Client: The target is the bacterial small ribosomal subunit protein bS20, and the site is a helical surface mixing charged and nonpolar side chains.

Target sequence: MPNIKSAIKRVQITRKRTLRNASLKSMLRTSIKKFHVTLQSGNLEAAERQLREAIRRIDKSVTKGILHRNAAARKKSRLTRKFQAAVKEQQTQQTA

Starting nanobody: EVQLVESGGGLVQAGGSLRLSCVASGITLSESTQAWYRQPPGNERDWVATILSGFAAYADSVKGRFTVSRDNAKNTLYLQMNSLEPEDTATYYCWDLRGKIWGQGTLVTVSS

Modelled complex:
């Protein structure tokens, strides 16, 4: 039984990491949702700030082992493309 | 006055390379987000690339061939275009978010 304390410690560490990861995933989802809502409102400057926040949270998720680098890159590119589509739509409406 | 001025366009053979420049005055590019767009003849202006602090994103059609970069000391945005194809023929525009401004464009023609 010399490893019982080590096994208990390992379970406690795993539980803390699971809760942290769930919190980080929730905050990431919230930041992405906020970006989309702000983008739909037409406030490009506010949406850009929220895009930067979402990018920071995606990068943190890679550092914490929650996302693979390739998945993170795709997610950042899709968000940036969505932002730039709104920029294009604003340009088209200004010329009408 | 806030101004963006593109340069570096011209005629190039397919497979060739060009480097476009966008010089900014009246705004500081490092404090904002910039993009390159292009408008093929008779078509809409399409997104090419965006640069944020620490991150760049590209349209699927140019990924791997084009690289956006910025020289903050020169207040200049760049687009390096490699492996050019005739479909890349367009007027290329730079854009800045905080200045809410487009450049006048530089024409790139890629011949087959």

Consultant: The structures and binding effects discussed here may be plausible, but they are computed, not measured. Numbering is sequential along each chain, with no antibody scheme.

Client: What does p.Leu52Ile do in the binder's CDR2?

Consultant: It is predicted to strengthen binding. Leucine rests against target Leu51 and Arg52; isoleucine keeps both and adds Glu48 and Ile55. Branching nearer the backbone may fit this patch better, though contacts also change elsewhere. This variant becomes the parent sequence, the best design so far and the basis for comparison.

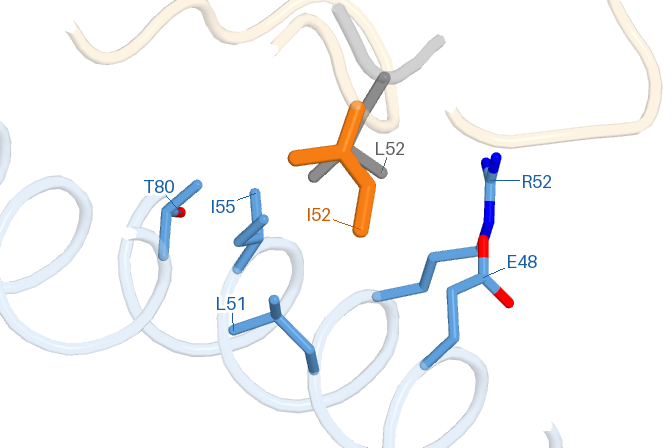
p.Leu52Ile near target Glu48, Leu51, Arg52 and Ile55, with the old side chain gray, the new one orange and target residues blue. The close-ups each come from a single predicted structure, whose polar contacts are dashed; only those that persist from model to model count as bonds in the text.

Client: And p.Phe55Val, in the same loop?

Consultant: It ranks about the same, so the parent sequence stands. Phenylalanine touches target Lys76 and Ser77, whereas valine touches Ile55 and Lys76. An aromatic ring seems dispensable here.

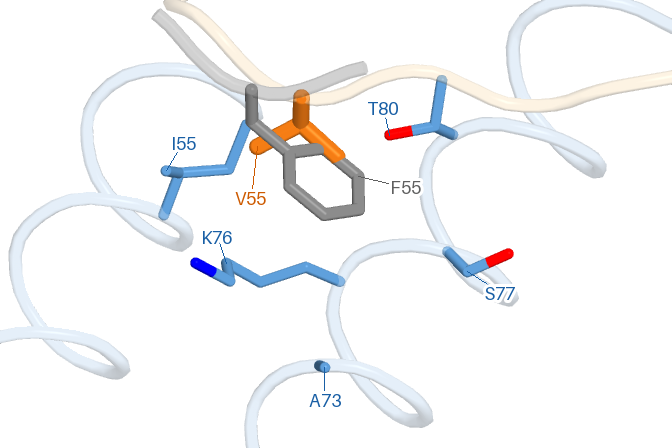
p.Phe55Val beside target Ile55, Lys76 and Ser77.

Client: What about p.Ile52Thr?

Consultant: Predicted affinity is far lower. Threonine keeps target Glu48 but leaves Leu51, Arg52 and Ile55, instead meeting Phe83 and hydrogen bonding to Gln84 as the binder shifts. A smaller, polar side chain probably cannot hold the original patch. Isoleucine stays.

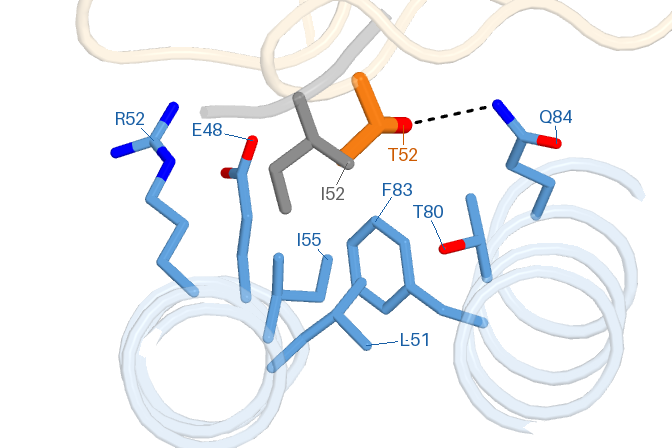
p.Ile52Thr with target Glu48, Leu51, Ile55, Phe83 and Gln84.

Client: How does p.Lys100Arg fare in CDR3?

Consultant: It ranks higher and enters the parent sequence. Arginine preserves lysine's salt bridge to target Glu45 and adds a hydrogen bond to Gln90. Its broad guanidinium group can serve two partners, which plausibly explains the gain.

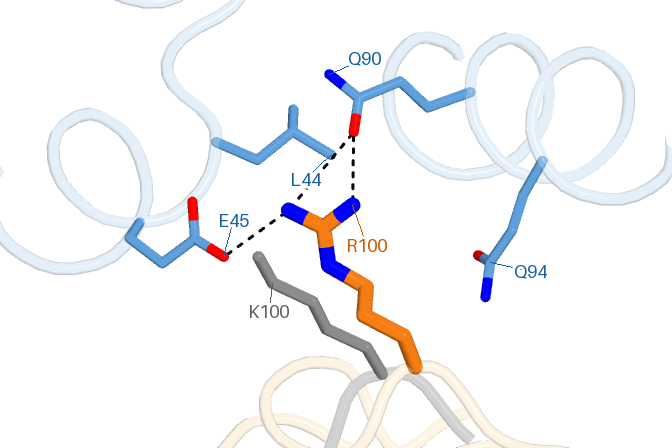
p.Lys100Arg near target Glu45 and Gln90.

Client: What happens with p.Tyr58Phe in CDR2?

Consultant: Predicted affinity is essentially unchanged, and tyrosine remains. Either residue hydrogen bonds to target Arg81 through its own backbone, which needs no ring hydroxyl.

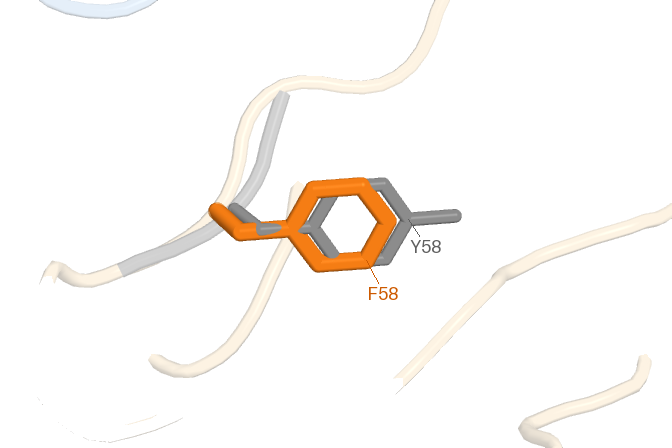
p.Tyr58Phe, with no target residue close enough to draw.

Client: And next door, p.Ala57His?

Consultant: This variant is expected to be a much weaker binder. Alanine sits against target Thr80. Histidine touches target Arg81 as well, but binder Thr50 loses its contact with Thr80, and binder Tyr58 its backbone bond to Arg81. The bulky ring seems to crowd its neighbours off the helix, so alanine is kept.

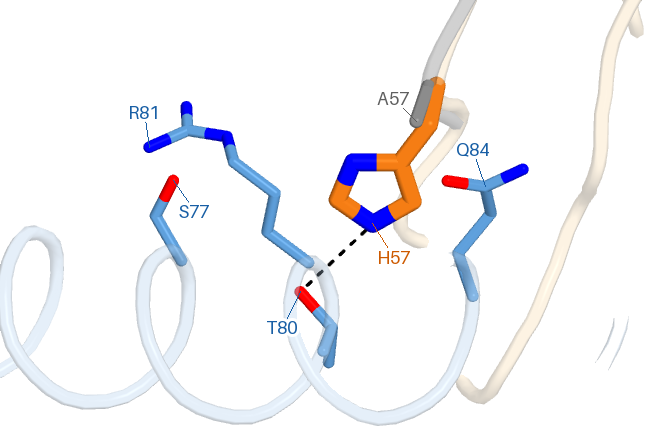
p.Ala57His near target Thr80 and Arg81, with the old binder laid onto the new pose.

Client: What does p.Ala35Leu do in CDR1?

Consultant: It ranks level with the parent sequence and is not adopted. Alanine only grazes target Gln84, while leucine lies against Gln84 and Val87. However, binder Tyr37 and Thr50 lose their hydrogen bonds to Gln84, perhaps cancelling the added packing.

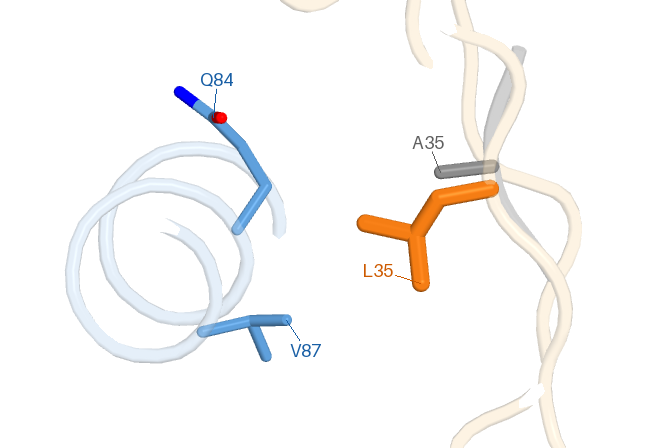
p.Ala35Leu beside target Gln84 and Val87.

Client: And p.Ser32Asn, also in CDR1?

Consultant: It is disfavored by the calculation, so serine stays. Both residues make the same backbone hydrogen bond to target Arg52. Elsewhere, binder Phe55 loses target Thr80 and binder Leu97 loses target Leu44, but other contacts form, leaving no clear explanation.

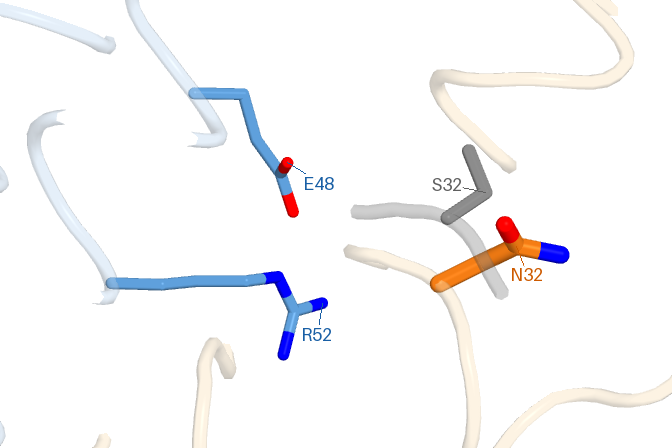
p.Ser32Asn near target Glu48 and Arg52.

Client: What about p.Leu97Phe in CDR3?

Consultant: Predicted affinity is higher. Leucine contacts target Leu44, Glu48 and Phe83; phenylalanine retains these and extends to Glu45 and Val87. The larger ring probably covers this hydrophobic patch more fully, along with the carbon stems of the glutamates. It joins Ile52 and Arg100 in the parent sequence.

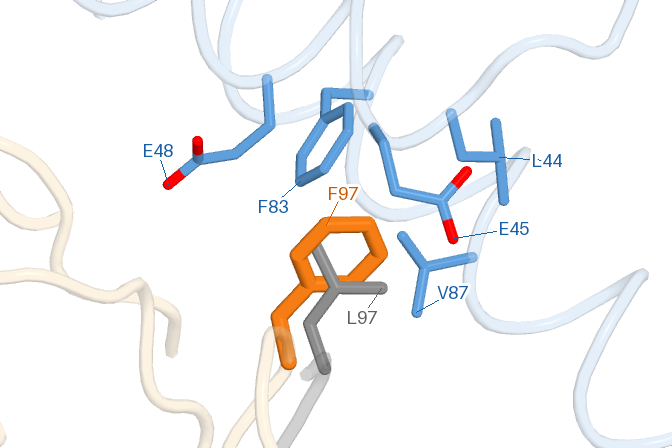
p.Leu97Phe among target Leu44, Glu45, Glu48, Phe83 and Val87.

Client: How does p.Thr50Asn fare in CDR2?

Consultant: It is predicted to weaken binding greatly and is dropped. Threonine both leans on target Thr80 and hydrogen bonds to Gln84. Asparagine keeps only the hydrogen bond, suggesting that nonpolar contact matters here.

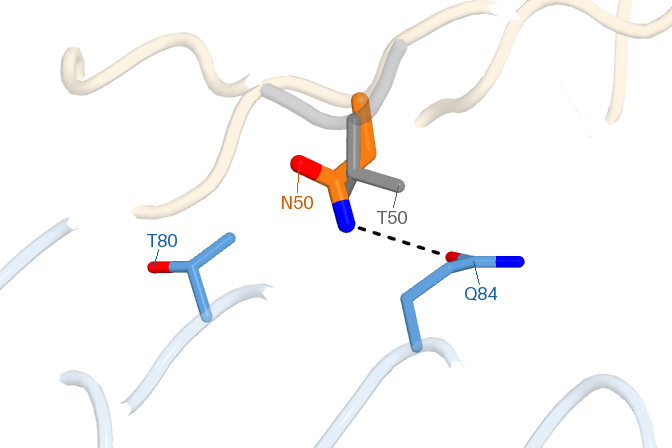
p.Thr50Asn beside target Thr80 and Gln84.

Client: What if a whole side chain goes, as in p.Tyr58Gly?

Consultant: The ranking hardly moves, and the parent sequence is retained. Glycine still makes the backbone bond to target Arg81, so the ring apparently adds little to the interface.

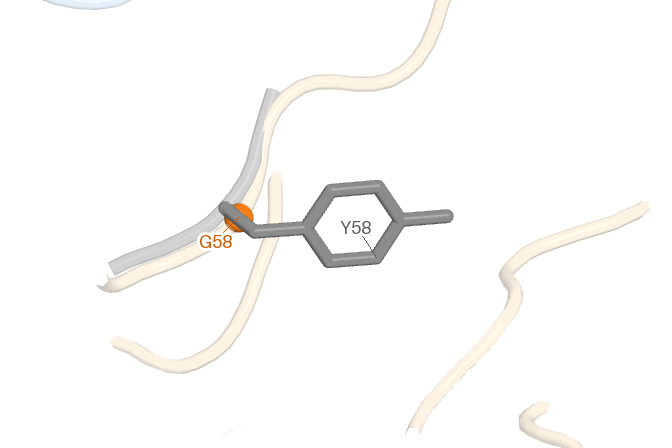
p.Tyr58Gly, with no target residue within drawing range.

Client: What happens with p.Ile52Arg in CDR2?

Consultant: It ranks far lower, and the parent sequence stands. Isoleucine nestles against target Glu48, Leu51, Arg52 and Ile55, but the arginine variant cannot be placed reliably, so its contacts are unknown. A long, positive side chain may suit neither the nonpolar patch nor the like charge of nearby target Arg52.

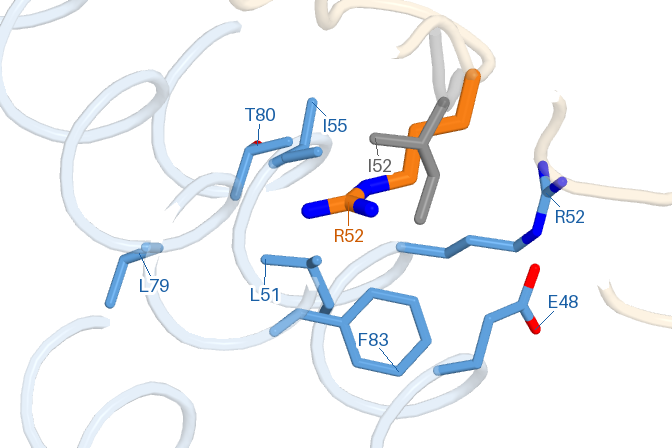
p.Ile52Arg laid onto the earlier design's pose, near target Glu48, Leu51, Arg52 and Ile55.

Client: And p.Tyr58Phe, now that the binder carries Phe97?

Consultant: Again the calculation has no real preference, and tyrosine stays. The backbone bond to target Arg81 persists with or without the hydroxyl, which fits a position that contributes mainly through its main chain.

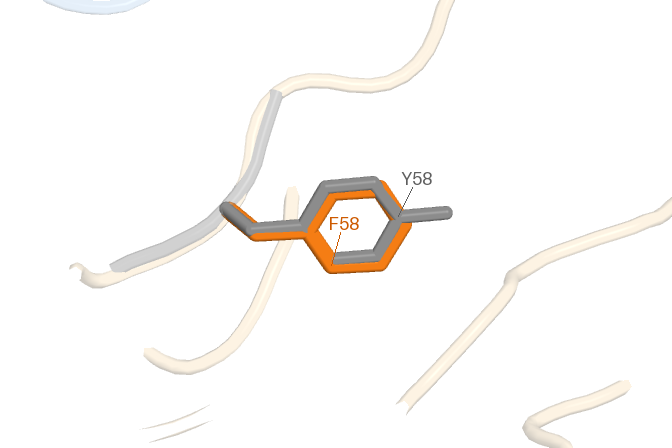
p.Tyr58Phe, with no target residue near enough to show.

Client: What does p.Phe55Tyr do in the same loop?

Consultant: Predicted affinity is similar, so phenylalanine remains. Both rings lie along target Lys76, Ser77 and Thr80. Tyrosine adds a hydrogen bond to the Ser77 backbone, which may only repay the cost of taking its hydroxyl out of water. Binder Ser53 also loses touch with target Ile55.

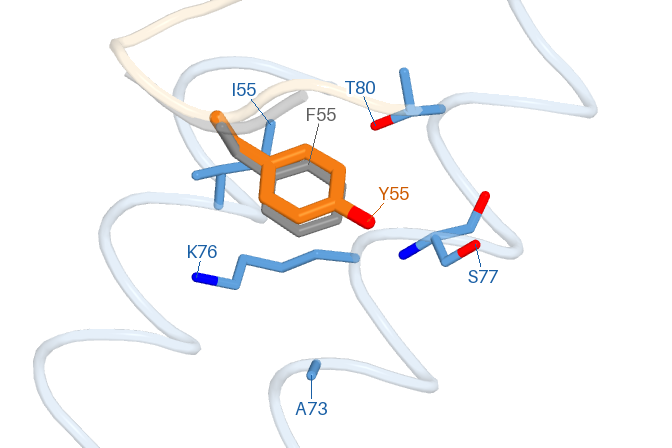
p.Phe55Tyr along target Lys76, Ser77 and Thr80.

Client: What about p.Thr50Met?

Consultant: Predicted affinity is about equal, and threonine is kept. Methionine gives up the hydrogen bond to target Gln84 but presses against Thr80, Phe83 and Gln84. The wider packing seems to compensate.

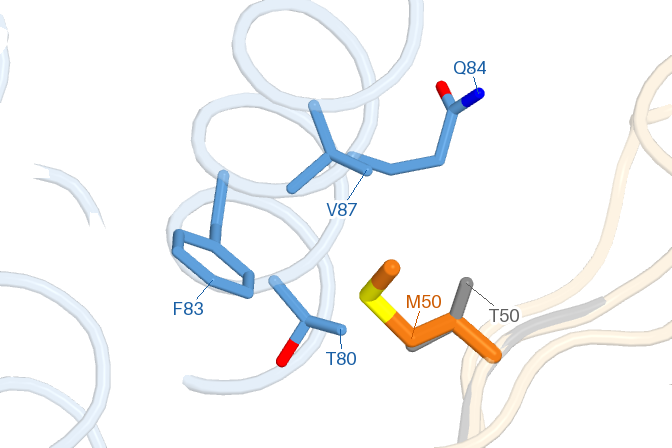
p.Thr50Met near target Thr80, Phe83 and Gln84.

Client: And p.Thr50Ile?

Consultant: It too ranks alongside the parent sequence, which stays. Isoleucine trades threonine's contact with target Thr80 and hydrogen bond to Gln84 for packing against target Phe83 and Gln84. Taken with asparagine and methionine, this suggests that the position needs some nonpolar contact, while the hydrogen bond is replaceable.

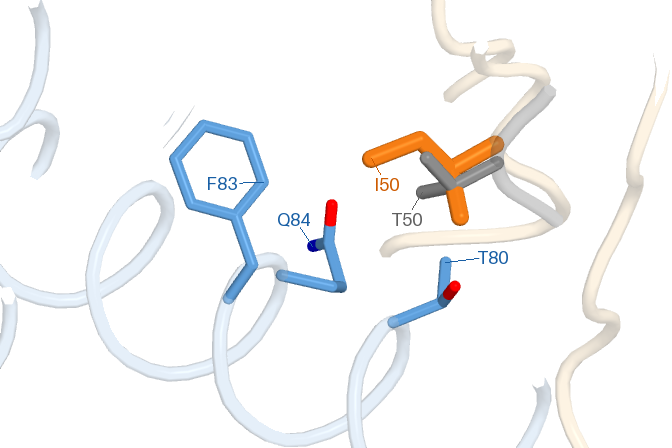
p.Thr50Ile beside target Thr80, Phe83 and Gln84.

Client: Which design ranks highest overall?

Consultant: The one combining p.Leu52Ile, p.Leu97Phe and p.Lys100Arg. It is expected to be a much stronger binder than the starting nanobody, and its interface is modelled with confidence.

Its sequence: EVQLVESGGGLVQAGGSLRLSCVASGITLSESTQAWYRQPPGNERDWVATIISGFAAYADSVKGRFTVSRDNAKNTLYLQMNSLEPEDTATYYCWDFRGRIWGQGTLVTVSS

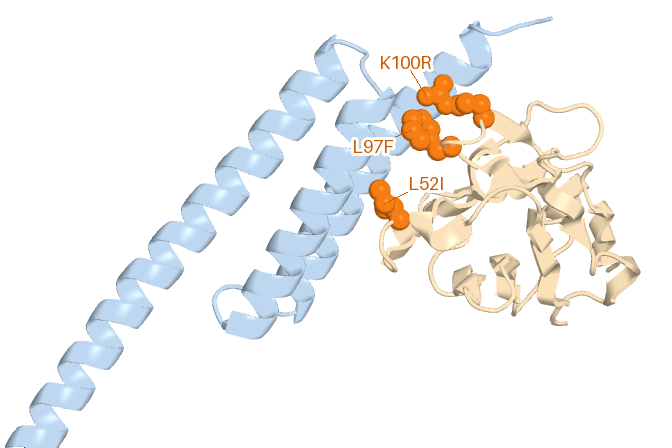
The whole final complex, with the target pale blue, the binder pale orange and the side chains that differ from the start as orange spheres.

Client: So what does this target want from a binder?

Consultant: The predictions favor well-fitted hydrophobic side chains: isoleucine at binder position 52 against target Leu51 and Ile55, and phenylalanine at 97 against target Leu44, Phe83 and Val87. They also favor arginine at 100, linking target Glu45 and Gln90, a small residue at 57, and a side chain with nonpolar surface at 50. The binder's framework supports these in the model, with Tyr37 and Trp47 both meeting target Gln84.

Binder positions 35, 55 and 58 tolerate the mutations tried without predicted gain. The calculation disfavors polar or charged replacements at 52, histidine at 57, and asparagine at 50 or 32.